The target is NADH dehydrogenase [ubiquinone] 1 alpha subcomplex assembly factor 3 from Roseobacteraceae.

Target sequence: MAREGQTMIGQGMQLNEVTFSEARPVDGYGPGFFRVGGVLHNGALLVTATRLSSWGGYEDSASLIALVGTVDVVFIGTGSEIAHIPTALRQKLEEAGLGVEVMNSPAACRTYNVLLSEGRRIALAVLPV

Starting nanobody, numbered sequentially along the chain: QVQLVESGGGLVQPGGSLRLSCAASGFRVKNYSMGWFRQDPGKEREFVAALNGLLRTTAYADSVKGRFTISRDNAKNTLYLQMNNPKPEDTAVYYCARFESPFVPPKPENVAYWGQGTQVTVSS

Predicted complex (target, then binder):
């Protein structure tokens, strides 16, 4: 069950972070968006078993570093095709103790869903296709 | 920067035992797929054992199964290879490796980082 964390658009609420009472898979995607737990989200996302928020992309290392201690591995989805991530980003995350796995975004979502269903402590940081 | 430093190699008698260590820095071993390879002069590196930290599985080459055990100590950030009942054909330089991904086969072309190697010699 997903729960909006902060505000609701149009009624004084604004979607900045969604908190889950139970883990939600990425159940769809397309150009510029993802569907998580049946709800559409535009742009890059950062997803865990308990939360979903916007991700600032490769420049947003701070959101990923904040996960140290709550997740072990971050899957980074590079969009429609696999690509290298900045070396400095990978080094910063690894030295902080996070595992880093890089895939195209469809593969990252599928892998995330499988490991999430097994109760693994993981995060998905994914660029849209 | 990622570094892998092997130690524990040397001379061992057939039927004895030896434990190789691989001290890792720049990342946490618990989060990665890692393994041991070995190499005779003039030959390609041969897979020995792998431990997949993400998937929590192990794999062994048929030639060492039942005799060698791969393990890790997350607190020391160290990977081990316990070599029991070694044979003369186990003589080689042993290399610690971190694979590119937990989702690739444990082959030399899928290794992202190698250690410098440690010599193991099994005397007759």

All structures and binding outcomes described here are computed predictions, not measurements.

With S101→I in CDR3, the binder ends up with far worse predicted binding than the starting design. The original serine only grazes target E101, and the isoleucine variant cannot be placed reliably on the target. A larger, branched, nonpolar side chain may fit poorly beside that glutamate. The starting design remains the incumbent.

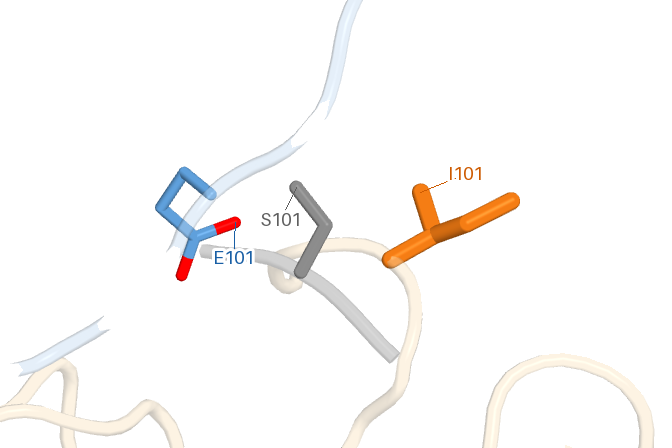
S101→I overlaid on the earlier design's pose near target E101, with the old side chain gray, the new one orange and target residues blue. In every panel, a dashed line is a polar contact in that particular model; the text follows the consensus of the predictions, so the two can differ.

As a variant of the incumbent, L54→F in CDR2 is predicted to be a far weaker binder. The leucine rests against target V73, F75 and L115, and its backbone hydrogen-bonds to target R120. Phenylalanine is also hydrophobic, but its rigid ring may be harder to accommodate in this setting. The model finds no dependable complex, and the leucine stays.

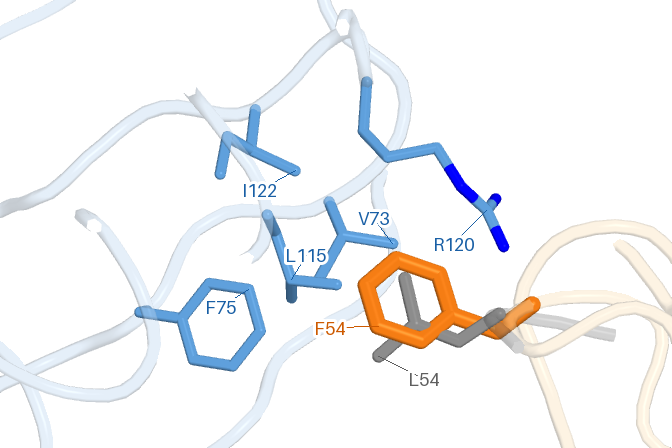
L54→F among target V73, F75, L115, R120 and I122.

With M34→L + K107→T, predicted affinity rises. Neither position, in CDR1 and CDR3 respectively, makes steady contact with the target before or after, and binder L54 loses its contact with target F75. The contacts do not explain the gain, and neither swap can be credited alone. This design becomes the incumbent, carrying both swaps forward.

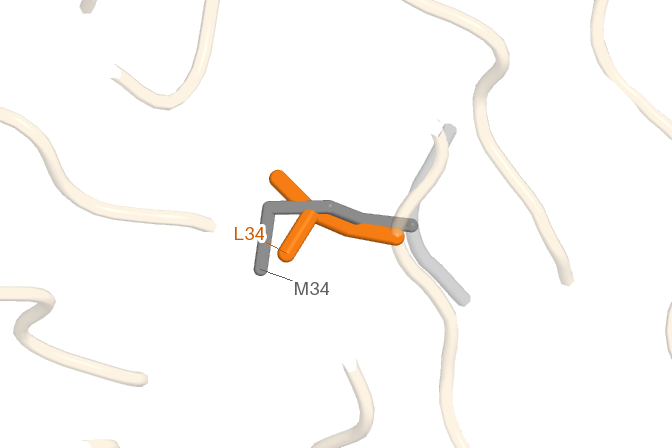
M34→L, with no target residue close enough to be drawn.

The F27→T + N31→Y pair in CDR1 severely compromises predicted affinity and is dropped. Binder F27 only brushes target E94, but N31 hydrogen-bonds to the backbone of target D72 and G97 and lies against D72, V73 and G99. The variant has no well-defined binding mode. Tyrosine is unlikely to reproduce the short amide's hydrogen bonds, although the loss of F27 could matter as well.

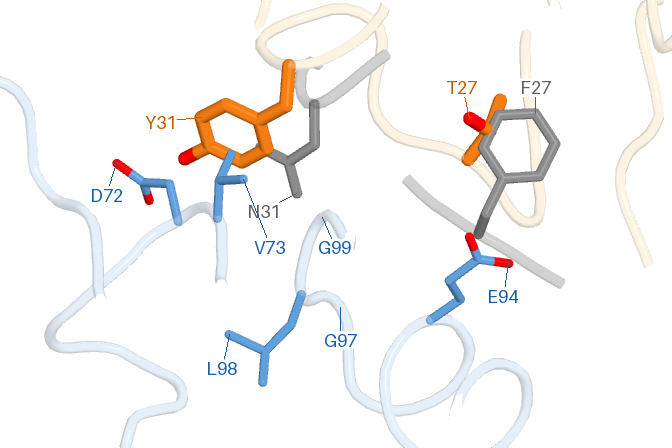
N31→Y and F27→T beside target D72, V73, E94, G97, L98 and G99.

Given L54→F on this newer background, the binder is predicted to bind less readily than the incumbent. This time a complex forms. The ring retains the leucine's contact with target L115 and adds V73, R120 and I122, while the backbone hydrogen bond to R120 persists. Binder F103 also gains contact with target E101. The added contacts evidently do not amount to a better fit, and the leucine is retained.

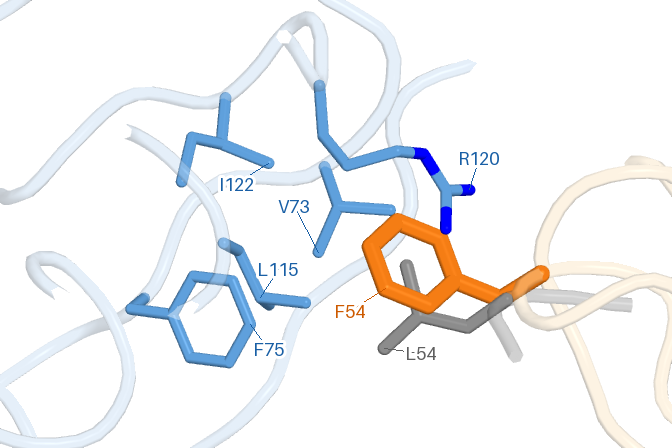
L54→F beside target V73, F75, L115, R120 and I122.

As for S101→A, predicted binding ends up far worse. In the incumbent, the serine hydrogen-bonds to target E101; with alanine, the binder's position becomes uncertain. Alanine removes only the hydroxyl, so excess bulk cannot be the cause. Taken with the isoleucine result, this suggests that the position needs a small hydrogen-bond donor facing the carboxylate, and S101 stays.

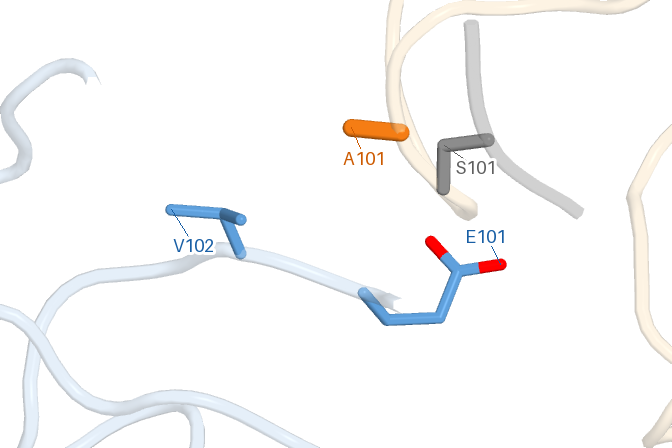
S101→A near target E101 and V102.

The N31→S + F103→W variant is predicted to be a far weaker binder than the incumbent and is set aside. Binder F103, in CDR3, sits in a largely nonpolar patch formed by target F75, M103 and T111. Tryptophan may be too large there, while serine may be too short to reach the target backbone at D72 and G97 as N31 does. No reliable complex is available to separate these possibilities.

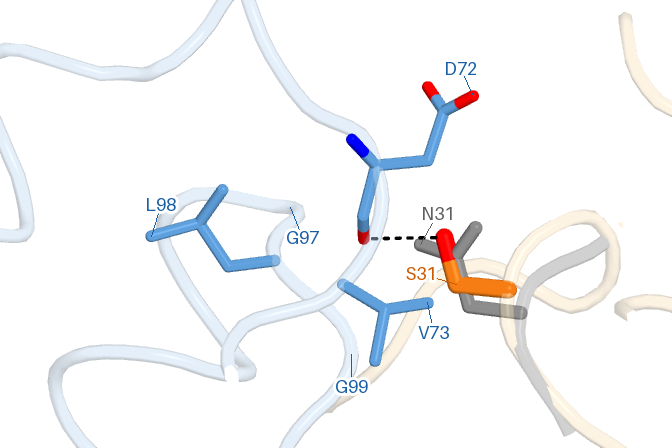
N31→S beside target D72, V73, G97, L98 and G99.

With G53→R + L54→F in CDR2, predicted affinity falls steeply. The glycine makes only marginal contact with target R120, whereas the arginine leans on target V73 and forms a backbone hydrogen bond to R120. F54 keeps the leucine's interactions with target L115 and R120. The drop exceeds that of L54→F alone on the same background, which implicates R53, perhaps because a long, positive side chain suits neither the tight loop nor the neighboring target arginine. Neither swap is kept.

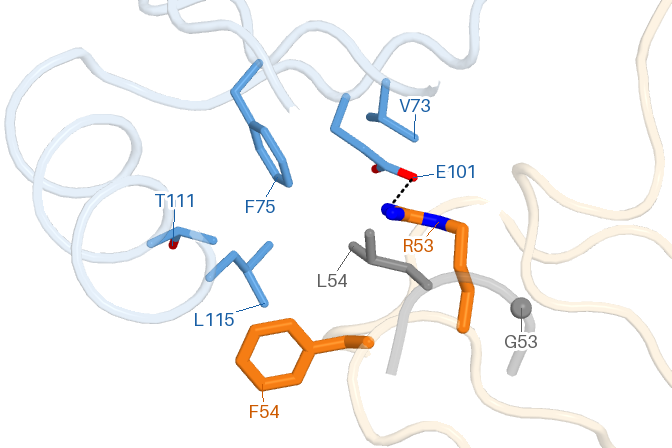
L54→F and G53→R, with the old binder overlaid on the new pose, near target V73, F75, E101, T111 and L115.

The Y32→N + F103→H pair greatly reduces predicted affinity, leaving the incumbent in place. Binder Y32, in CDR1, hydrogen-bonds to target E94 and the backbone of V100 while lying against E94 and G99. Asparagine lacks its reach and flat surface, and histidine offers a more polar ring than F103 to target F75, M103 and T111. Either change could explain why the variant does not dock convincingly.

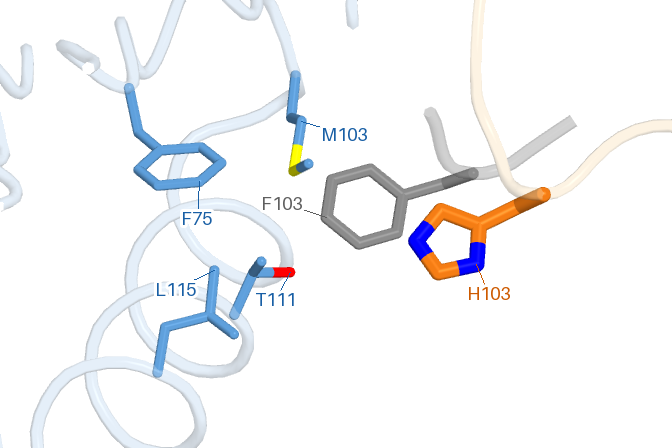
F103→H overlaid on the earlier design's pose, with target F75, M103, T111 and L115.

Carrying R56→E in CDR2, the binder is expected to bind less readily. The original arginine lies close to the like charge of target R120, and glutamate turns that apparent repulsion into a salt bridge. The contacts therefore do not account for the loss. An exposed ion pair may simply gain little in competition with water. R56 is retained.

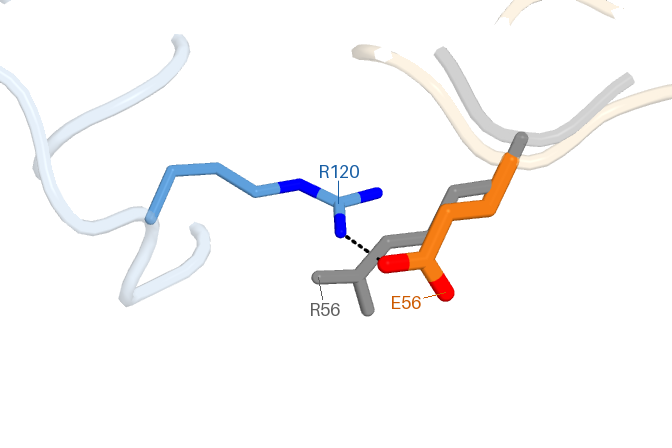
R56→E next to target R120.

As for R28→L in CDR1, the binder is predicted to bind about as well as before. Both side chains rest against G97 in a target loop. This contact appears to need only some side-chain surface, with no requirement for positive charge. The swap offers no advantage and is not adopted.

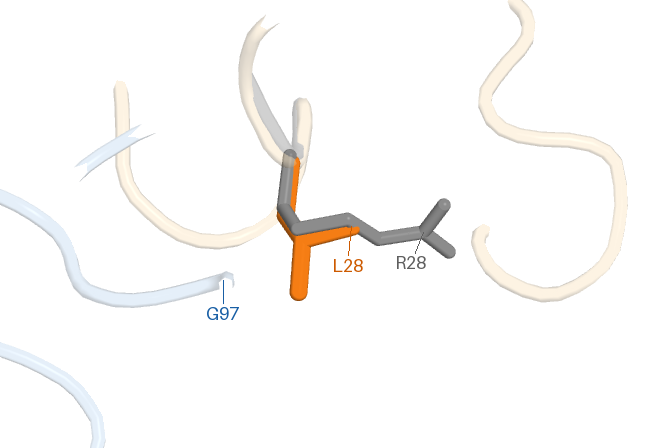
R28→L beside target G97.

Relative to the incumbent, L55→F + S101→D is a far weaker binder in the prediction, and it is discarded. Binder L55, in CDR2, only skims target L115 and R120, while S101 hydrogen-bonds to target E101. The variant settles into no trustworthy pose. Aspartate would replace a donor with a negative charge facing the glutamate, consistent with the earlier losses at this position, but the contribution of F55 is unresolved.

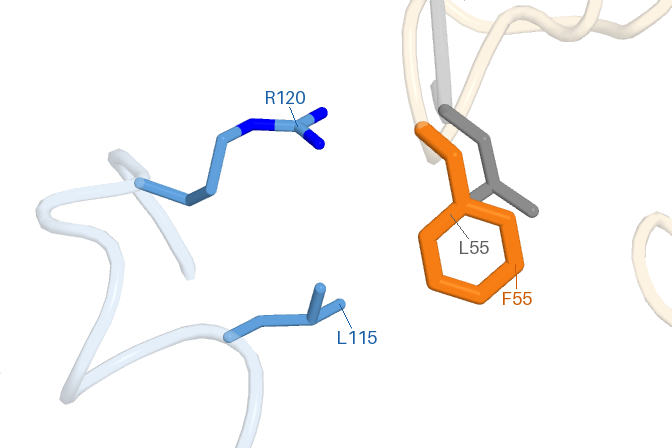
L55→F near target L115 and R120.

With Y32→H + R56→Q, predicted affinity drops sharply, and the incumbent stands. Glutamine would remove the like-charge pairing with target R120, but histidine is shorter than tyrosine and may fail to span target E94, G99 and V100. The modelled arrangement is too uncertain to show new contacts, and neither swap can be singled out.

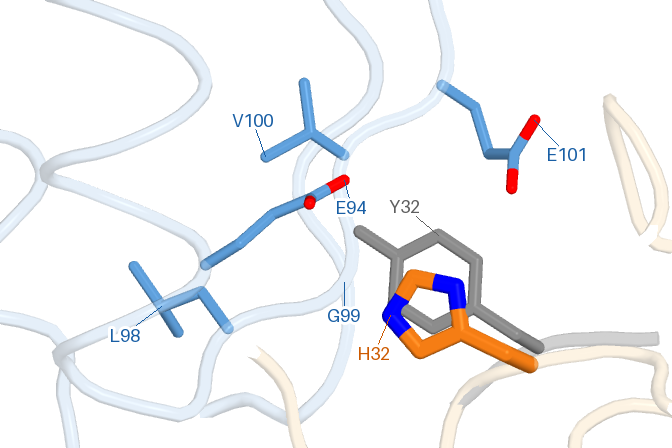
Y32→H beside target E94, L98, G99, V100 and E101.

The F27→K swap severely compromises predicted affinity and is not carried forward. The phenylalanine has only a glancing contact with target E94, and a lysine might seem suited to that acidic helix, yet no credible complex emerges. An aromatic residue here often supports the fold of CDR1. Losing that support could displace binder N31 and Y32, an inference that also fits the design containing F27→T.

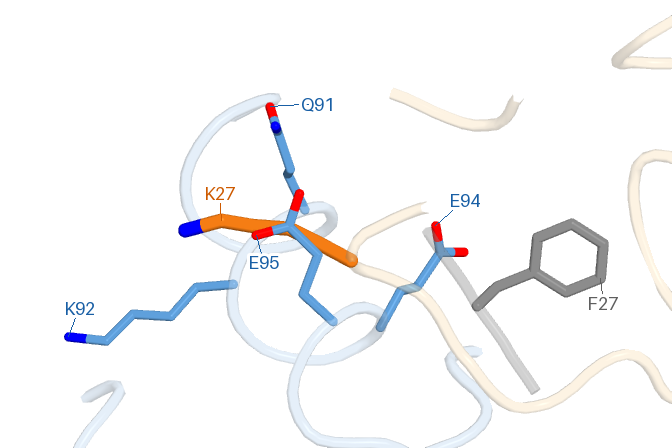
F27→K overlaid on the earlier design's pose, near target Q91, K92, E94 and E95.

Given G26→R in CDR1, the binder is predicted to bind more readily. The glycine sits at the fringe of target E94 and E95, whereas the arginine lies along E95 and forms a salt bridge with it. Binder Q1 loses its backbone hydrogen bond to E95, but the new ion pair appears to outweigh that loss. Here a positive charge reaches the acidic helix with F27 still in place. This design becomes the incumbent.

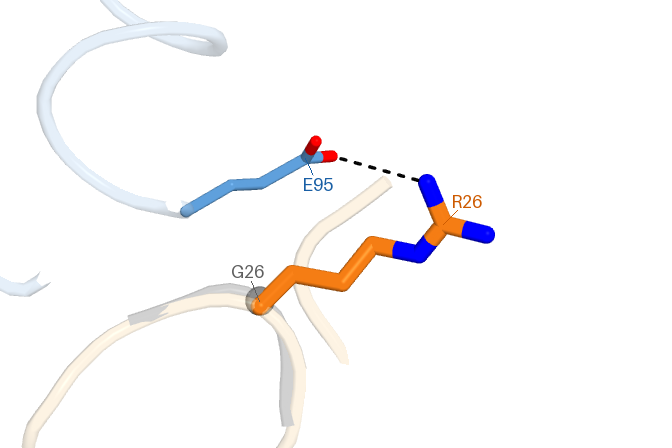
G26→R next to target E95.

As for P102→L in CDR3, predicted binding ends up far better. The proline contacts only target E101. Leucine keeps that contact, extends to target V73 and makes a backbone hydrogen bond to E101. Unlike proline, it has a free backbone NH, which may allow closer pairing with the target strand while the side chain covers the valine.

CDR2 adjusts as well. Binder L54 now meets target V73 and I122, giving up L115 and its hydrogen bond to R120, and binder R56 no longer rests against R120. The swap is carried forward in a new incumbent.

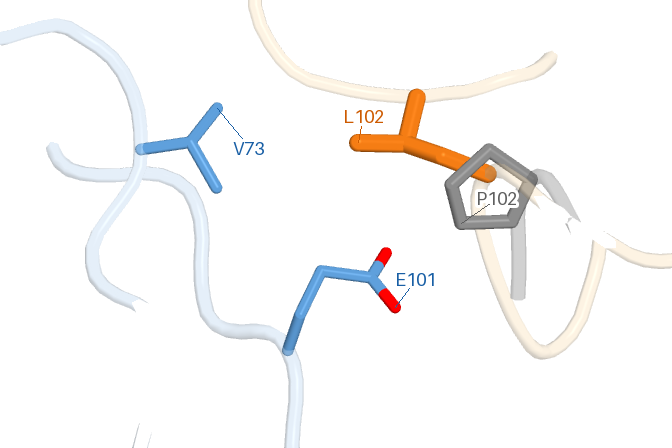
P102→L beside target V73 and E101.

As a variant of this incumbent, Y32→R + L55→N is predicted to be a far weaker binder. The arginine forms salt bridges with target E94 and E101 and keeps the hydrogen bond to the V100 backbone. However, it loses the tyrosine's packing against E94 and G99 and approaches the positive charge of target R90. N55 only grazes target R120, where the leucine also brushed L115 and E118.

Elsewhere, binder N31 loses target G99, and binder L54 shifts from target V73 and I122 back to L115. Ion pairs may be a poor substitute for the tyrosine's fit, although N55 could share responsibility. Both swaps are dropped.

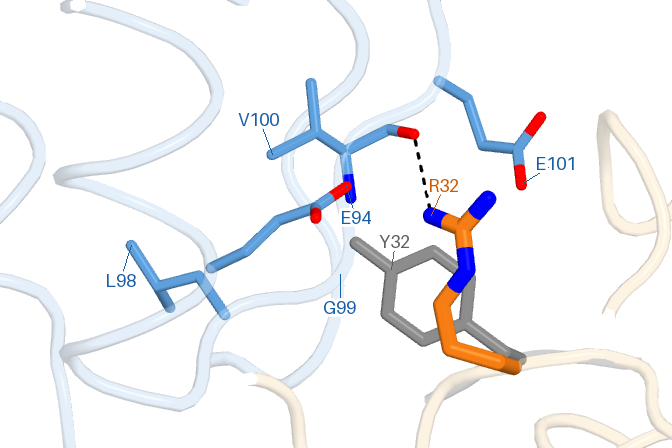
Y32→R among target E94, L98, G99, V100 and E101.

With L54→F on the background containing R26 and L102, predicted affinity stays about where it was. The ring keeps the leucine's contacts with target V73 and I122, adds D72 and R120, and restores the backbone hydrogen bond to R120. The cost of this swap thus depends on the surrounding design, but in no background does the larger side chain bring a predicted gain. The incumbent keeps L54.

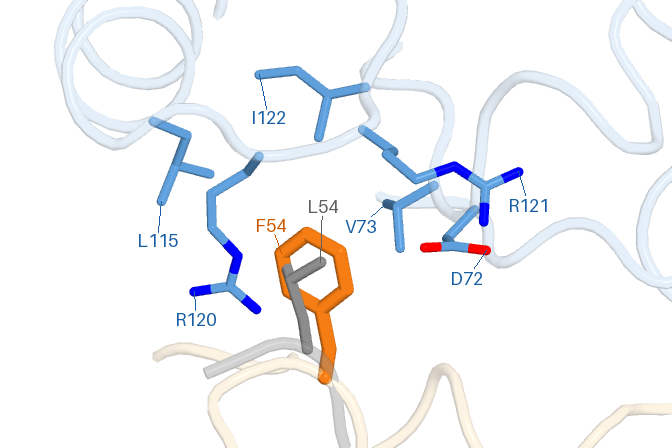
L54→F among target D72, V73, L115, R120, R121 and I122.

The best design overall carries G26→R + M34→L + P102→L + K107→T. It has a confidently modelled interface and far better predicted binding than the starting nanobody.

Its sequence is: QVQLVESGGGLVQPGGSLRLSCAASRFRVKNYSLGWFRQDPGKEREFVAALNGLLRTTAYADSVKGRFTISRDNAKNTLYLQMNNPKPEDTAVYYCARFESLFVPPTPENVAYWGQGTQVTVSS

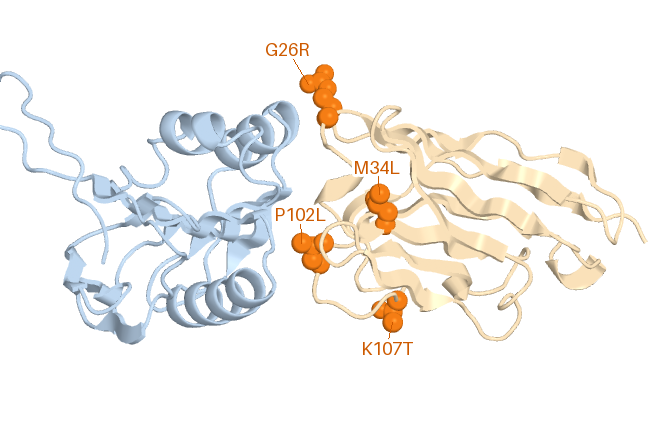
The whole final complex, with the target pale blue, the binder pale orange and the side chains that differ from the start as orange spheres.

The predictions favor a binder that combines hydrogen bonds along the target's G97 to E101 segment with hydrophobic cover of the adjacent surface. In CDR1, that means a short amide at 31 for the target backbone at D72 and G97, and tyrosine at 32 for E94, G99 and V100, although both positions were varied only alongside other swaps. In CDR3, it means a small hydroxyl at 101 for target E101, leucine at 102 for V73 and E101, and phenylalanine at 103 for F75, M103 and T111, the last also varied only in pairs. Leucine at 54 suffices for target V73 and I122.

Around this core, the favored design pairs binder R26, K30 and R98 with target E95, D72 and E94, respectively, though only the first of these pairings was tested. Position 28 accepts arginine or leucine, and L34 and T107 help as a pair without steady target contact.

The predictions argue against removing the hydroxyl at 101, replacing the aromatic residue at 27 or adding bulk at 53 and 54. They also caution against judging a swap by its new contacts alone, since designs with salt bridges from binder E56 or R32 are both predicted to bind more weakly.